Q: A tyrosine on one strand of this target, a Marinobacter polysaccharide lyase, meets both helices of a 68-residue minibinder.

The target sequence is: MNSRATLAALGLTGMVVSLPSQAVEMRFTGTAKADDGAVIYTERHRVTGRCEGGQFRPLDHDVAYLRSDSDHPFATKDLSYDSSVIRPTVDFAQPDFNERLEIRYPQPQQLTIRWNTPGPGDDTENFSVPFTDRTVVDAGFDNFVRQNWEAVLSGQSIEFRFLGPTRGEHYAFVLEAVENREIEAEHVLQIRPTGMVLRFLVDPIVLGYNENGALTDYLGLTNIRKNPDENYSAHIRYSVETYPDCELTP

The starting binder is: NFDLIDQDESEQKIYNEVHVFYAQAQAEMLADPEKYGDLSDEEFDAEAMKVMRAQAKIKIQREFFGGN

Predicted complex (target, then binder):
Amino acid sequence: MNSRATLAALGLTGMVVSLPSQAVEMRFTGTAKADDGAVIYTERHRVTGRCEGGQFRPLDHDVAYLRSDSDHPFATKDLSYDSSVIRPTVDFAQPDFNERLEIRYPQPQQLTIRWNTPGPGDDTENFSVPFTDRTVVDAGFDNFVRQNWEAVLSGQSIEFRFLGPTRGEHYAFVLEAVENREIEAEHVLQIRPTGMVLRFLVDPIVLGYNENGALTDYLGLTNIRKNPDENYSAHIRYSVETYPDCELTP
Amino acid sequence: NFDLIDQDESEQKIYNEVHVFYAQAQAEMLADPEKYGDLSDEEFDAEAMKVMRAQAKIKIQREFFGGN
């Protein structure tokens, strides 16, 4: 056995290394500001997942919503992306308004919504909603942007259906590049309704992304209730504390 | 894909809902002739559309759930 034959044999037999599959993590924070610049709340996000073909695939996502003077969240959201990165399960709670929202997928093309409505009563609404492969739910919008990264940045308009969970319906929307002077980001995008009526009633949500494909800005209507009748509108600035060890974009 | 009202059931429901707001705006305006009684038919219809749009926007937009 010579040294070259030994190196070739060791090279062939030693090249098979089974690496353990590792969970990876993304952490980011958001600061929500009102029009007058006052901080309304902060968001603490943790996304766990795995790297698949060098790209981050989210699996679990938790959000804590905090006032500036407390480490105790006033609202929480928990999501699972196991079946779809654009249609998570959702568990949202804002106890100060007695509001809870639960979204589940009991069948392949059917979702359910349970909504404990805001206010002093124990009123609950339930919806059963058929959906399509183009249907996007809640924080799945962020993953939807990254799924369409090259297309939308090249100037394409991407049609989709966005769930209004408190209405029990999904609606025609578009994802598109836009200019907005309030946002200083590498890429500025928006989502807006496109239906003949809804396009005049629901304002766009404007989004900023950095060169790595992380969300840096959210400008528009939030999920955080301001009073029994209204949610906050805000400019939310996001900062990534931890990137996953793989790419966010294709 | 065609974005027609009769082919999008969610938009048809919104259209029907908005039509109720339009009827309500007309009824409220007719009940206040001191404010609206001097309008031409065209001016009345235009004002009713403005009232309807403002009311529909407040009500419908609230029912959307944004945020991350």
């Amino acid at each position: 056995m010579n040294s070259r034959a030994t190196l070739a044999a060791l090279g062939l037999t030693g090249m098979v290394v089974s690496l353990p599959s590792q969970a990876v993590e993304m952490r980011f924070t958001g600061t929500a500001k009102a029009d007058d610049g006052a901080v309304i709340y902060t968001e603490r996000h943790r996304v766990t997942g795995r790297c698949e073909g060098g790209q981050f695939r989210p699996l679990d996502h938790d959000v804590a919503y905090l006032r500036s003077d407390s480490d105790h969240p006033f609202a929480t959201k928990d999501l699972s992306y196991d079946s779809s990165v654009i249609r998570p399960t959702v568990d949202f709670a804002q106890p100060d308004f007695n509001e809870r929202l639960e979204i589940r997928y009991p069948q392949p093309q059917q979702l359910t919504i349970r909504w404990n409505t805001p206010g002093p009563g124990d009123d609950t609404e339930n919806f059963s909603v058929p959906f399509t492969d183009r249907t996007v739910v809640d924080a799945g919008f962020d993953n939807f942007v990254r799924q369409n990264w090259e297309a939308v940045l090249s100037g394409q308009s991407i049609e989709f259906r966005f769930l209004g969970p408190t209405r029990g319906e999904h609606y025609a929307f578009v994802l598109e590049a836009v200019e907005n002077r309030e946002i200083e980001a590498e890429h500025v995008l928006q989502i807006r309704p496109t239906g003949m009526v809804l396009r005049f009633l629901v304002d766009p949500i404007v989004l900023g992304y950095n060169e790595n494909g992380a969300l840096t800005d959210y400008l528009g209507l939030t999920n955080i209730r301001k009073n029994p009748d209204e949610n906050y509108s805000a400019h939310i600035r996001y900062s990534v504390e931890t990137y996953p060890d793989c790419e966010l974009t294709p | 894909n065609f974005d027609l009202i009769d082919q999008d059931e969610s938009e048809q429901k919104i259209y029907n809902e908005v039509h109720v707001f339009y009827a309500q705006a007309q009824a409220e305006m007719l009940a206040d002739p001191e404010k609206y009684g001097d309008l031409s038919d065209e001016e009345f219809d235009a004002e009713a559309m403005k009232v309807m749009r403002a009311q529909a926007k407040i009500k419908i937009q609230r029912e959307f759930f944004g945020g991350n």

How should I read the results of mutating it?

A: The structures and binding outcomes here are all computed predictions, not measurements. That tyrosine is the target's Y171. Every mutation is in the binder, and each mutant is compared with the baseline, the best design so far.

Q: In the binder's first helix, S10 hydrogen-bonds to target E169 and the H170 backbone and rests on Y171, while V18 grazes target V197 and L201. Does S10N+V18L improve recognition of the target?

A: No, predicted recognition is about the same, and the baseline stays. N10 keeps the backbone bond but merely rests against E169, while L18 settles on L201. Small gains and losses may cancel.

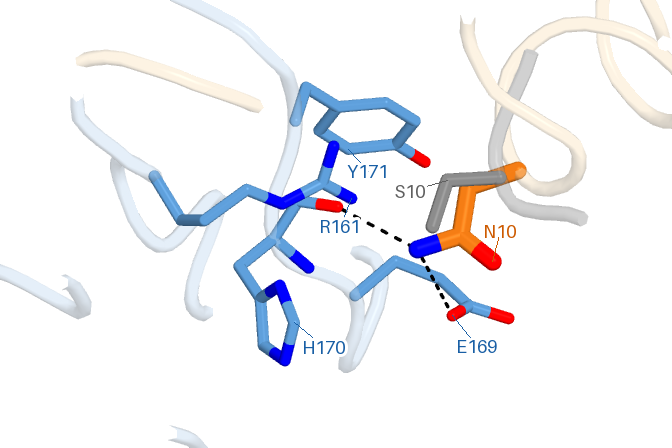
S10N is shown with the old side chain gray, the new one orange, and target R161, E169, H170 and Y171 blue. Throughout, dashed lines are the polar contacts of just the one model drawn; the text follows the consensus of the predictions, so the two can differ.

Q: Binder loop residue D8 forms a salt bridge with target R161, and I14 in the first helix lies against target Y171, V197 and L198. Does D8P+I14V weaken or strengthen binding?

A: It weakens predicted binding and is dropped. P8 loses the salt bridge, while V14 keeps the same partners with a smaller side chain. Lost charge pairing, thinner packing or both could be responsible.

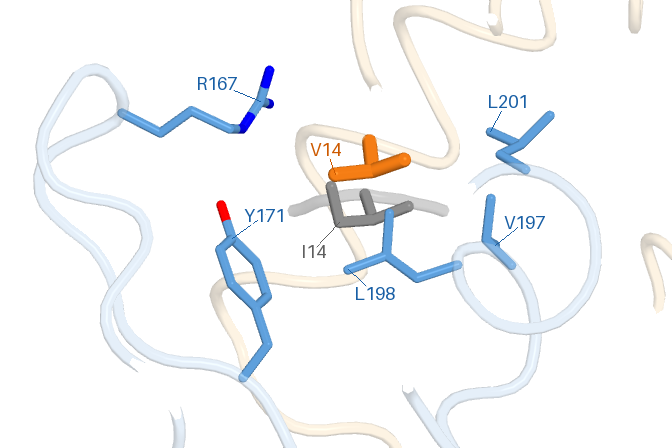
I14V is shown with target Y171, V197 and L198.

Q: Binder E11 touches target G195 and hydrogen-bonds to the V197 and L198 backbone. In the second helix, Q61 touches target V202 and bonds to D203, while E63 pairs with target R167 and bonds to T166. Does E11R+Q61W+E63Y leave binding intact?

A: No, it impairs predicted binding, so the baseline stands. The mutant cannot be placed reliably, leaving no contacts to explain the result.

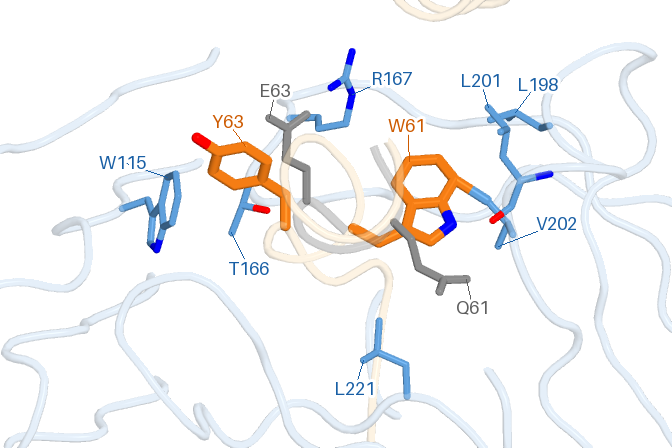
Q61W and E63Y appear with target T166, R167, V202 and L221.

Q: Binder V18 only brushes target V197 and L201, whereas F64, late in the second helix, contacts target G164, R167, Y171, F173, L198 and V202. Is V18L+F64V an improvement?

A: Yes, a predicted improvement, and it becomes the baseline. L18 still makes only glancing contact. V64 keeps Y171, F173, L198 and V202 but leaves G164 and R167, and binder R53 gains a bond to the target's F200 backbone. A smaller hydrophobic residue may let the helix seat better, though neither mutation is tested alone.

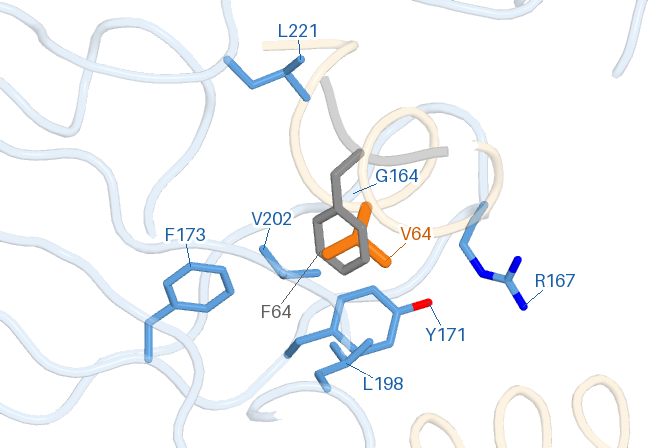
F64V is shown among target Y171, F173, L198 and V202.

Q: In this baseline, the neighbouring binder residue F65 sits against target F162, F173, I191 and I205. Does F65L confer improved recognition?

A: Yes, modelled recognition improves, and F65L is carried forward. L65 keeps F162, F173 and I205, gives up I191, and adds target V202 and L221. A branched side chain probably fits this hydrophobic pocket better than a rigid, flat ring.

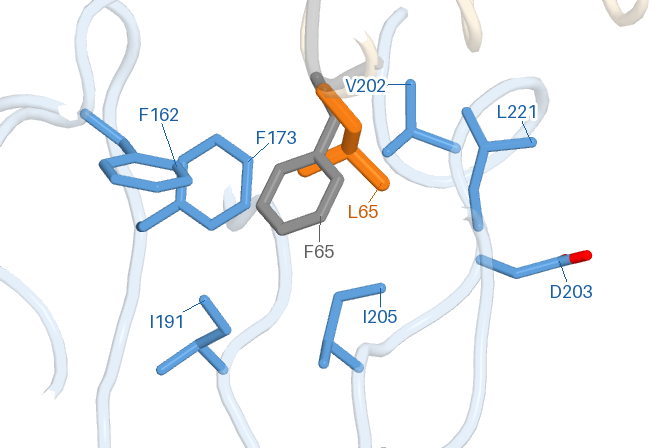
F65L is shown with target F162, F173, I191, V202, I205 and L221.

Q: Binder E11 touches target G195 and L198 and bonds to the V197 and L198 backbone. G66, ending the second helix, bonds through its backbone to target N231. Does E11I+G66H weaken or strengthen binding?

A: Neither; predicted binding is steady, and the baseline is kept. I11 lies against target Y171, V197 and L198, and H66 against target T166. Hydrophobic packing may make up for the lost hydrogen bonds.

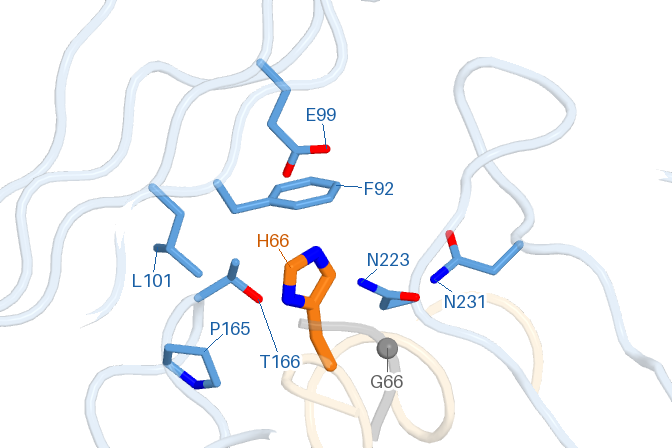
G66H appears with target P165, T166, N223 and N231.

Q: Binder E11 therefore still has those backbone bonds, and I58 in the second helix leans on target E230. Does E11K+I58V leave binding intact?

A: No, computed binding suffers, and the pair is set aside. K11 has no stable partner, V58 only skims target D229 and E230, and binder D8 loses its bridge to target R161. Backbone amides at the start of a target helix should suit a carboxylate better than a lysine, but I58V may contribute too.

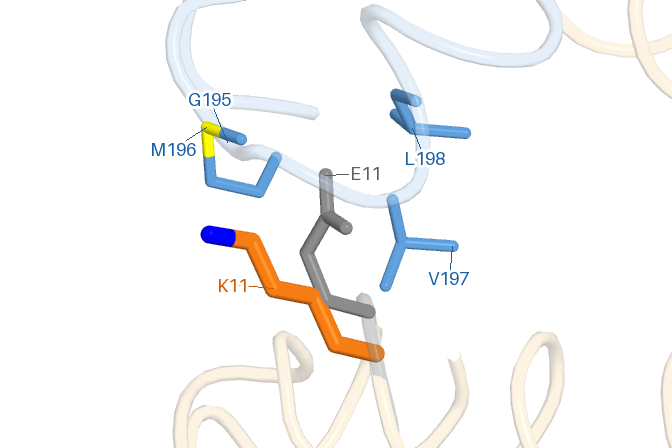
E11K is shown with target G195, M196, V197 and L198.

Q: D3, in the binder's opening loop, has no lasting contact with the target. Does D3G represent an improvement?

A: No, predicted binding is neither better nor worse, so D3 stays. G3 also finds no partner, which suggests this position lies outside the interface.

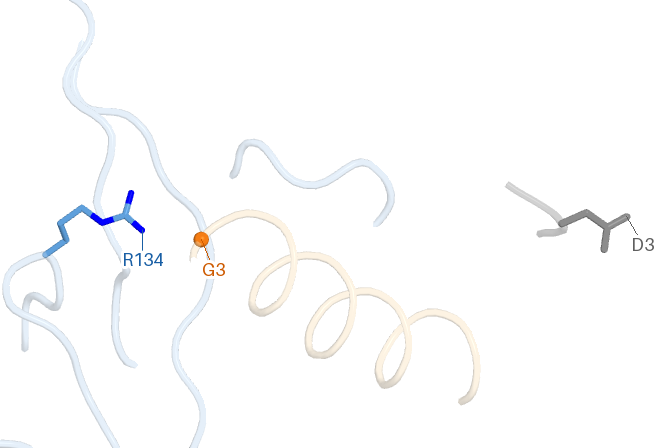
D3G is shown with target R134, the old binder laid onto the new pose.

Q: Binder L65 nestles among target F162, F173, V202, I205 and L221. Does L65M improve recognition?

A: No, modelled recognition is essentially unaffected, and L65 remains. M65 keeps all those partners except L221, so the pocket seems to accept either aliphatic side chain.

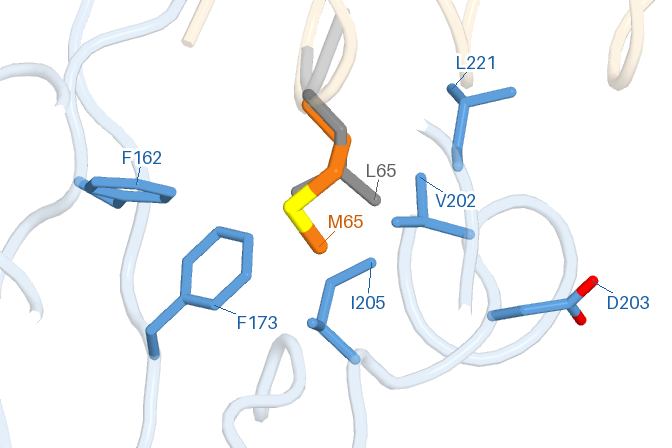
L65M appears among target F162, F173, V202, I205 and L221.

Q: Binder loop residue D6 grazes target G195 and M196, while S10 bonds to target E169 and the H170 backbone and touches Y171. Does D6K+S10Y weaken or strengthen binding?

A: Neither; it holds steady in the prediction, and the baseline is unchanged. K6 makes no persistent contact, and Y10 lies against E169, H170 and Y171 without the hydrogen bonds. Together with S10N, this suggests a tolerant position.

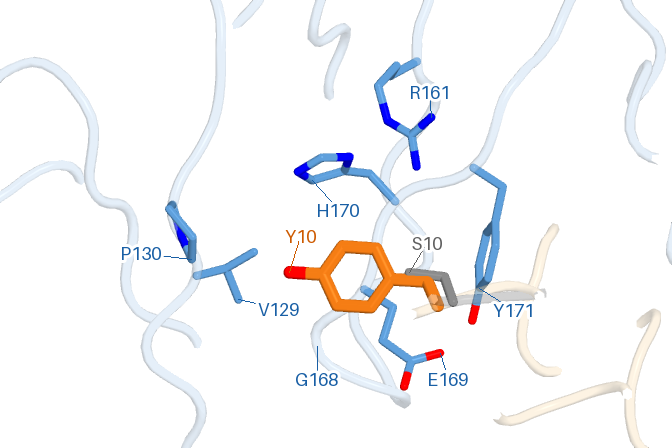
S10Y is shown with target E169, H170 and Y171.

Q: In the binder's second helix, K57 rests on target L201 and forms a salt bridge with D203. Q61 touches target V202 and bonds to the D203 backbone. Does K57L+Q61W leave binding intact?

A: No, predicted binding is far worse, and both are discarded. L57 scarcely reaches L201, and W61 presses against target V202, D203 and L221. Both polar links to D203 vanish, and added bulk probably cannot repay leaving that aspartate unpaired.

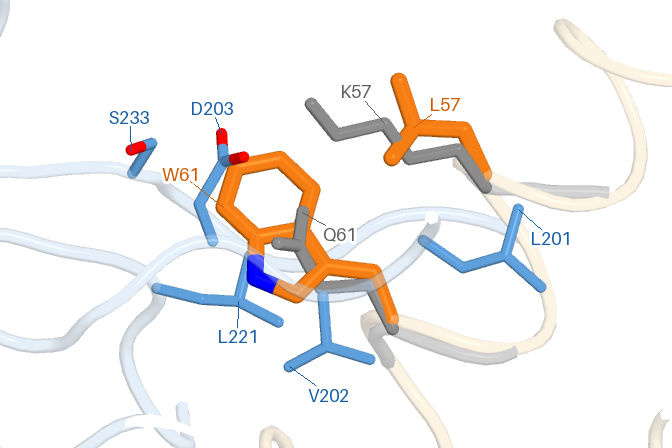
K57L and Q61W appear with target L201, V202, D203 and L221.

Q: Binder D6 skims target G195 and M196, and H19 in the first helix has no regular partner. R62, in the second, bonds to target T166 and touches E230, N231 and the similarly charged R225. Is D6P+H19F+R62K an improvement?

A: Yes, a computed improvement, and this is the new baseline. P6 rests on target V197, and binder L4 now meets target M196, V197 and F200. F19 stays unengaged. K62 touches target D229, E230 and N231, still close to R225. Proline may steady the loop against the target's hydrophobic helix, but the mutations' effects cannot be separated.

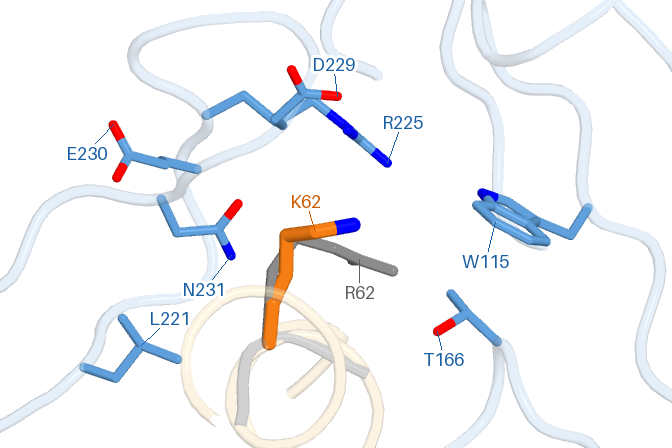
R62K is shown with target T166, R225, D229, E230 and N231.

Q: Binder Q7 now bonds to target T194 and the G195 backbone, and E11 to the target's V197 and L198 backbone. The binder's terminal N68 bonds to target K77 and the D138 and L163 backbone, and touches F162. Does Q7H+E11P+N68D improve recognition?

A: No, predicted recognition worsens sharply, so the baseline holds. H7 and P11 lose steady contact, and D68 only rests on target F162 and Y218. Binder L4 and I5 also leave target M196. Losing hydrogen bonds at both ends of the binder is a plausible cause.

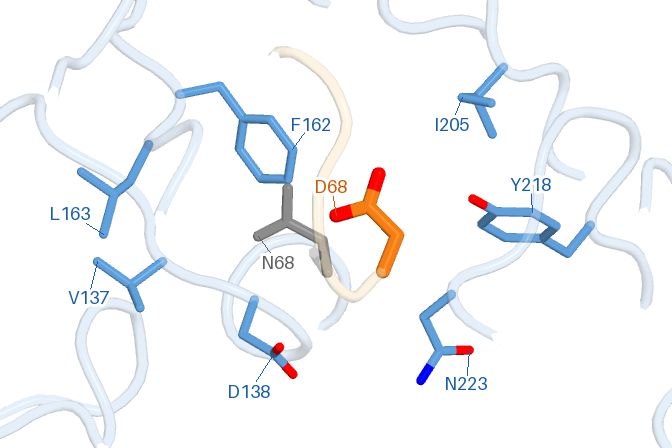
N68D appears with target D138, F162, L163 and Y218.

Q: Binder V64 sits against target Y171, F173 and V202. Does V64S weaken or strengthen binding?

A: It greatly weakens modelled binding and is not kept. S64 leaves those residues and hydrogen-bonds to target T166 and N231 instead. Phenylalanine and valine both cover the hydrophobic patch, and a small polar side chain apparently cannot.

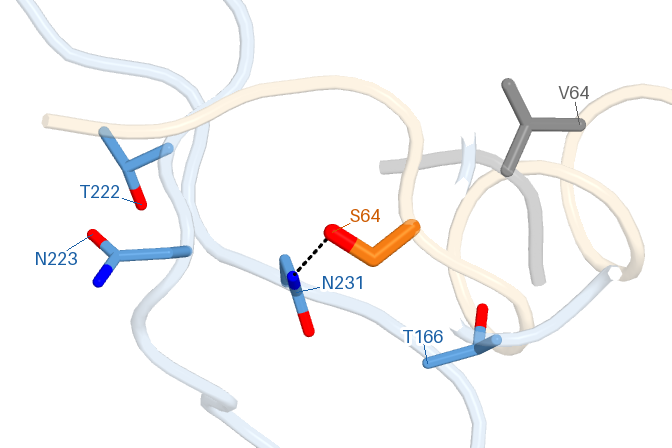
V64S is shown with target T166, T222, N223 and N231, the old binder laid onto the new pose.

Q: K13 in the binder's first helix forms a salt bridge with target E169, and N68 has its bonds to target K77, D138 and L163. Does K13R+N68Q leave binding intact?

A: Yes, predicted binding is essentially untouched, and the baseline stays. R13 keeps the bridge and Q68 the hydrogen bonds, probably because both preserve the original chemistry.

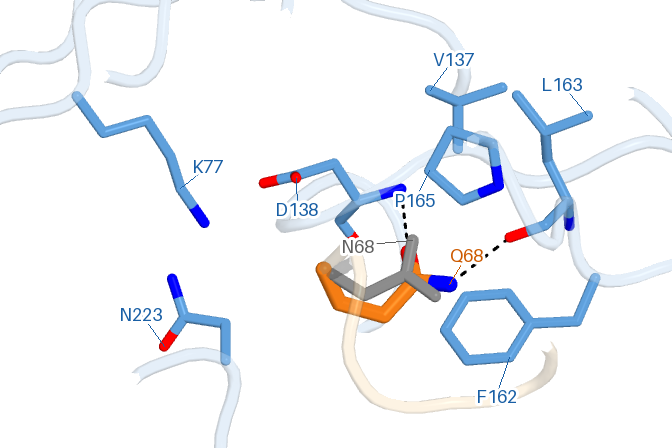
N68Q appears with target K77, D138, F162 and L163.

Q: Which design comes out best overall?

A: The one carrying D6P+V18L+H19F+R62K+F64V+F65L. It is predicted to bind far better than the start, with a confidently modelled interface.

Its sequence is: NFDLIPQDESEQKIYNELFVFYAQAQAEMLADPEKYGDLSDEEFDAEAMKVMRAQAKIKIQKEVLGGN

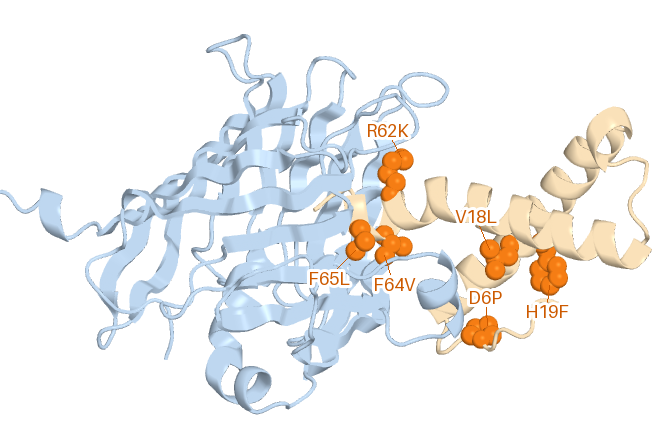
The whole final complex shows the target in pale blue and the binder in pale orange, with side chains that differ from the start as orange spheres.

Q: What does this target want from a binder?

A: The predictions favor aliphatic side chains at binder positions 64 and 65, facing the target's hydrophobic surface around F162, Y171, F173 and V202. Single mutations give the clearest evidence: valine far outperforms serine at 64, and at 65 leucine beats phenylalanine, with methionine about equal to leucine. Binder L4, P6, I14 and L18 extend the hydrophobic contact along the target helix from M196 to L201.

Around that core, the favored design pairs binder D8 with target R161, a positive residue at 13 with target E169, and K57 and Q61 with target D203. Glutamate or isoleucine appears to serve at binder position 11, and a neutral amide at 68, while 3 and 10 look tolerant. The predictions argue against a small polar residue at 64. Less certainly, because those mutations come in combinations, they also disfavor a positive charge or proline at 11, tryptophan at 61, aspartate at 68, and giving up the salt bridges at 8 and 57.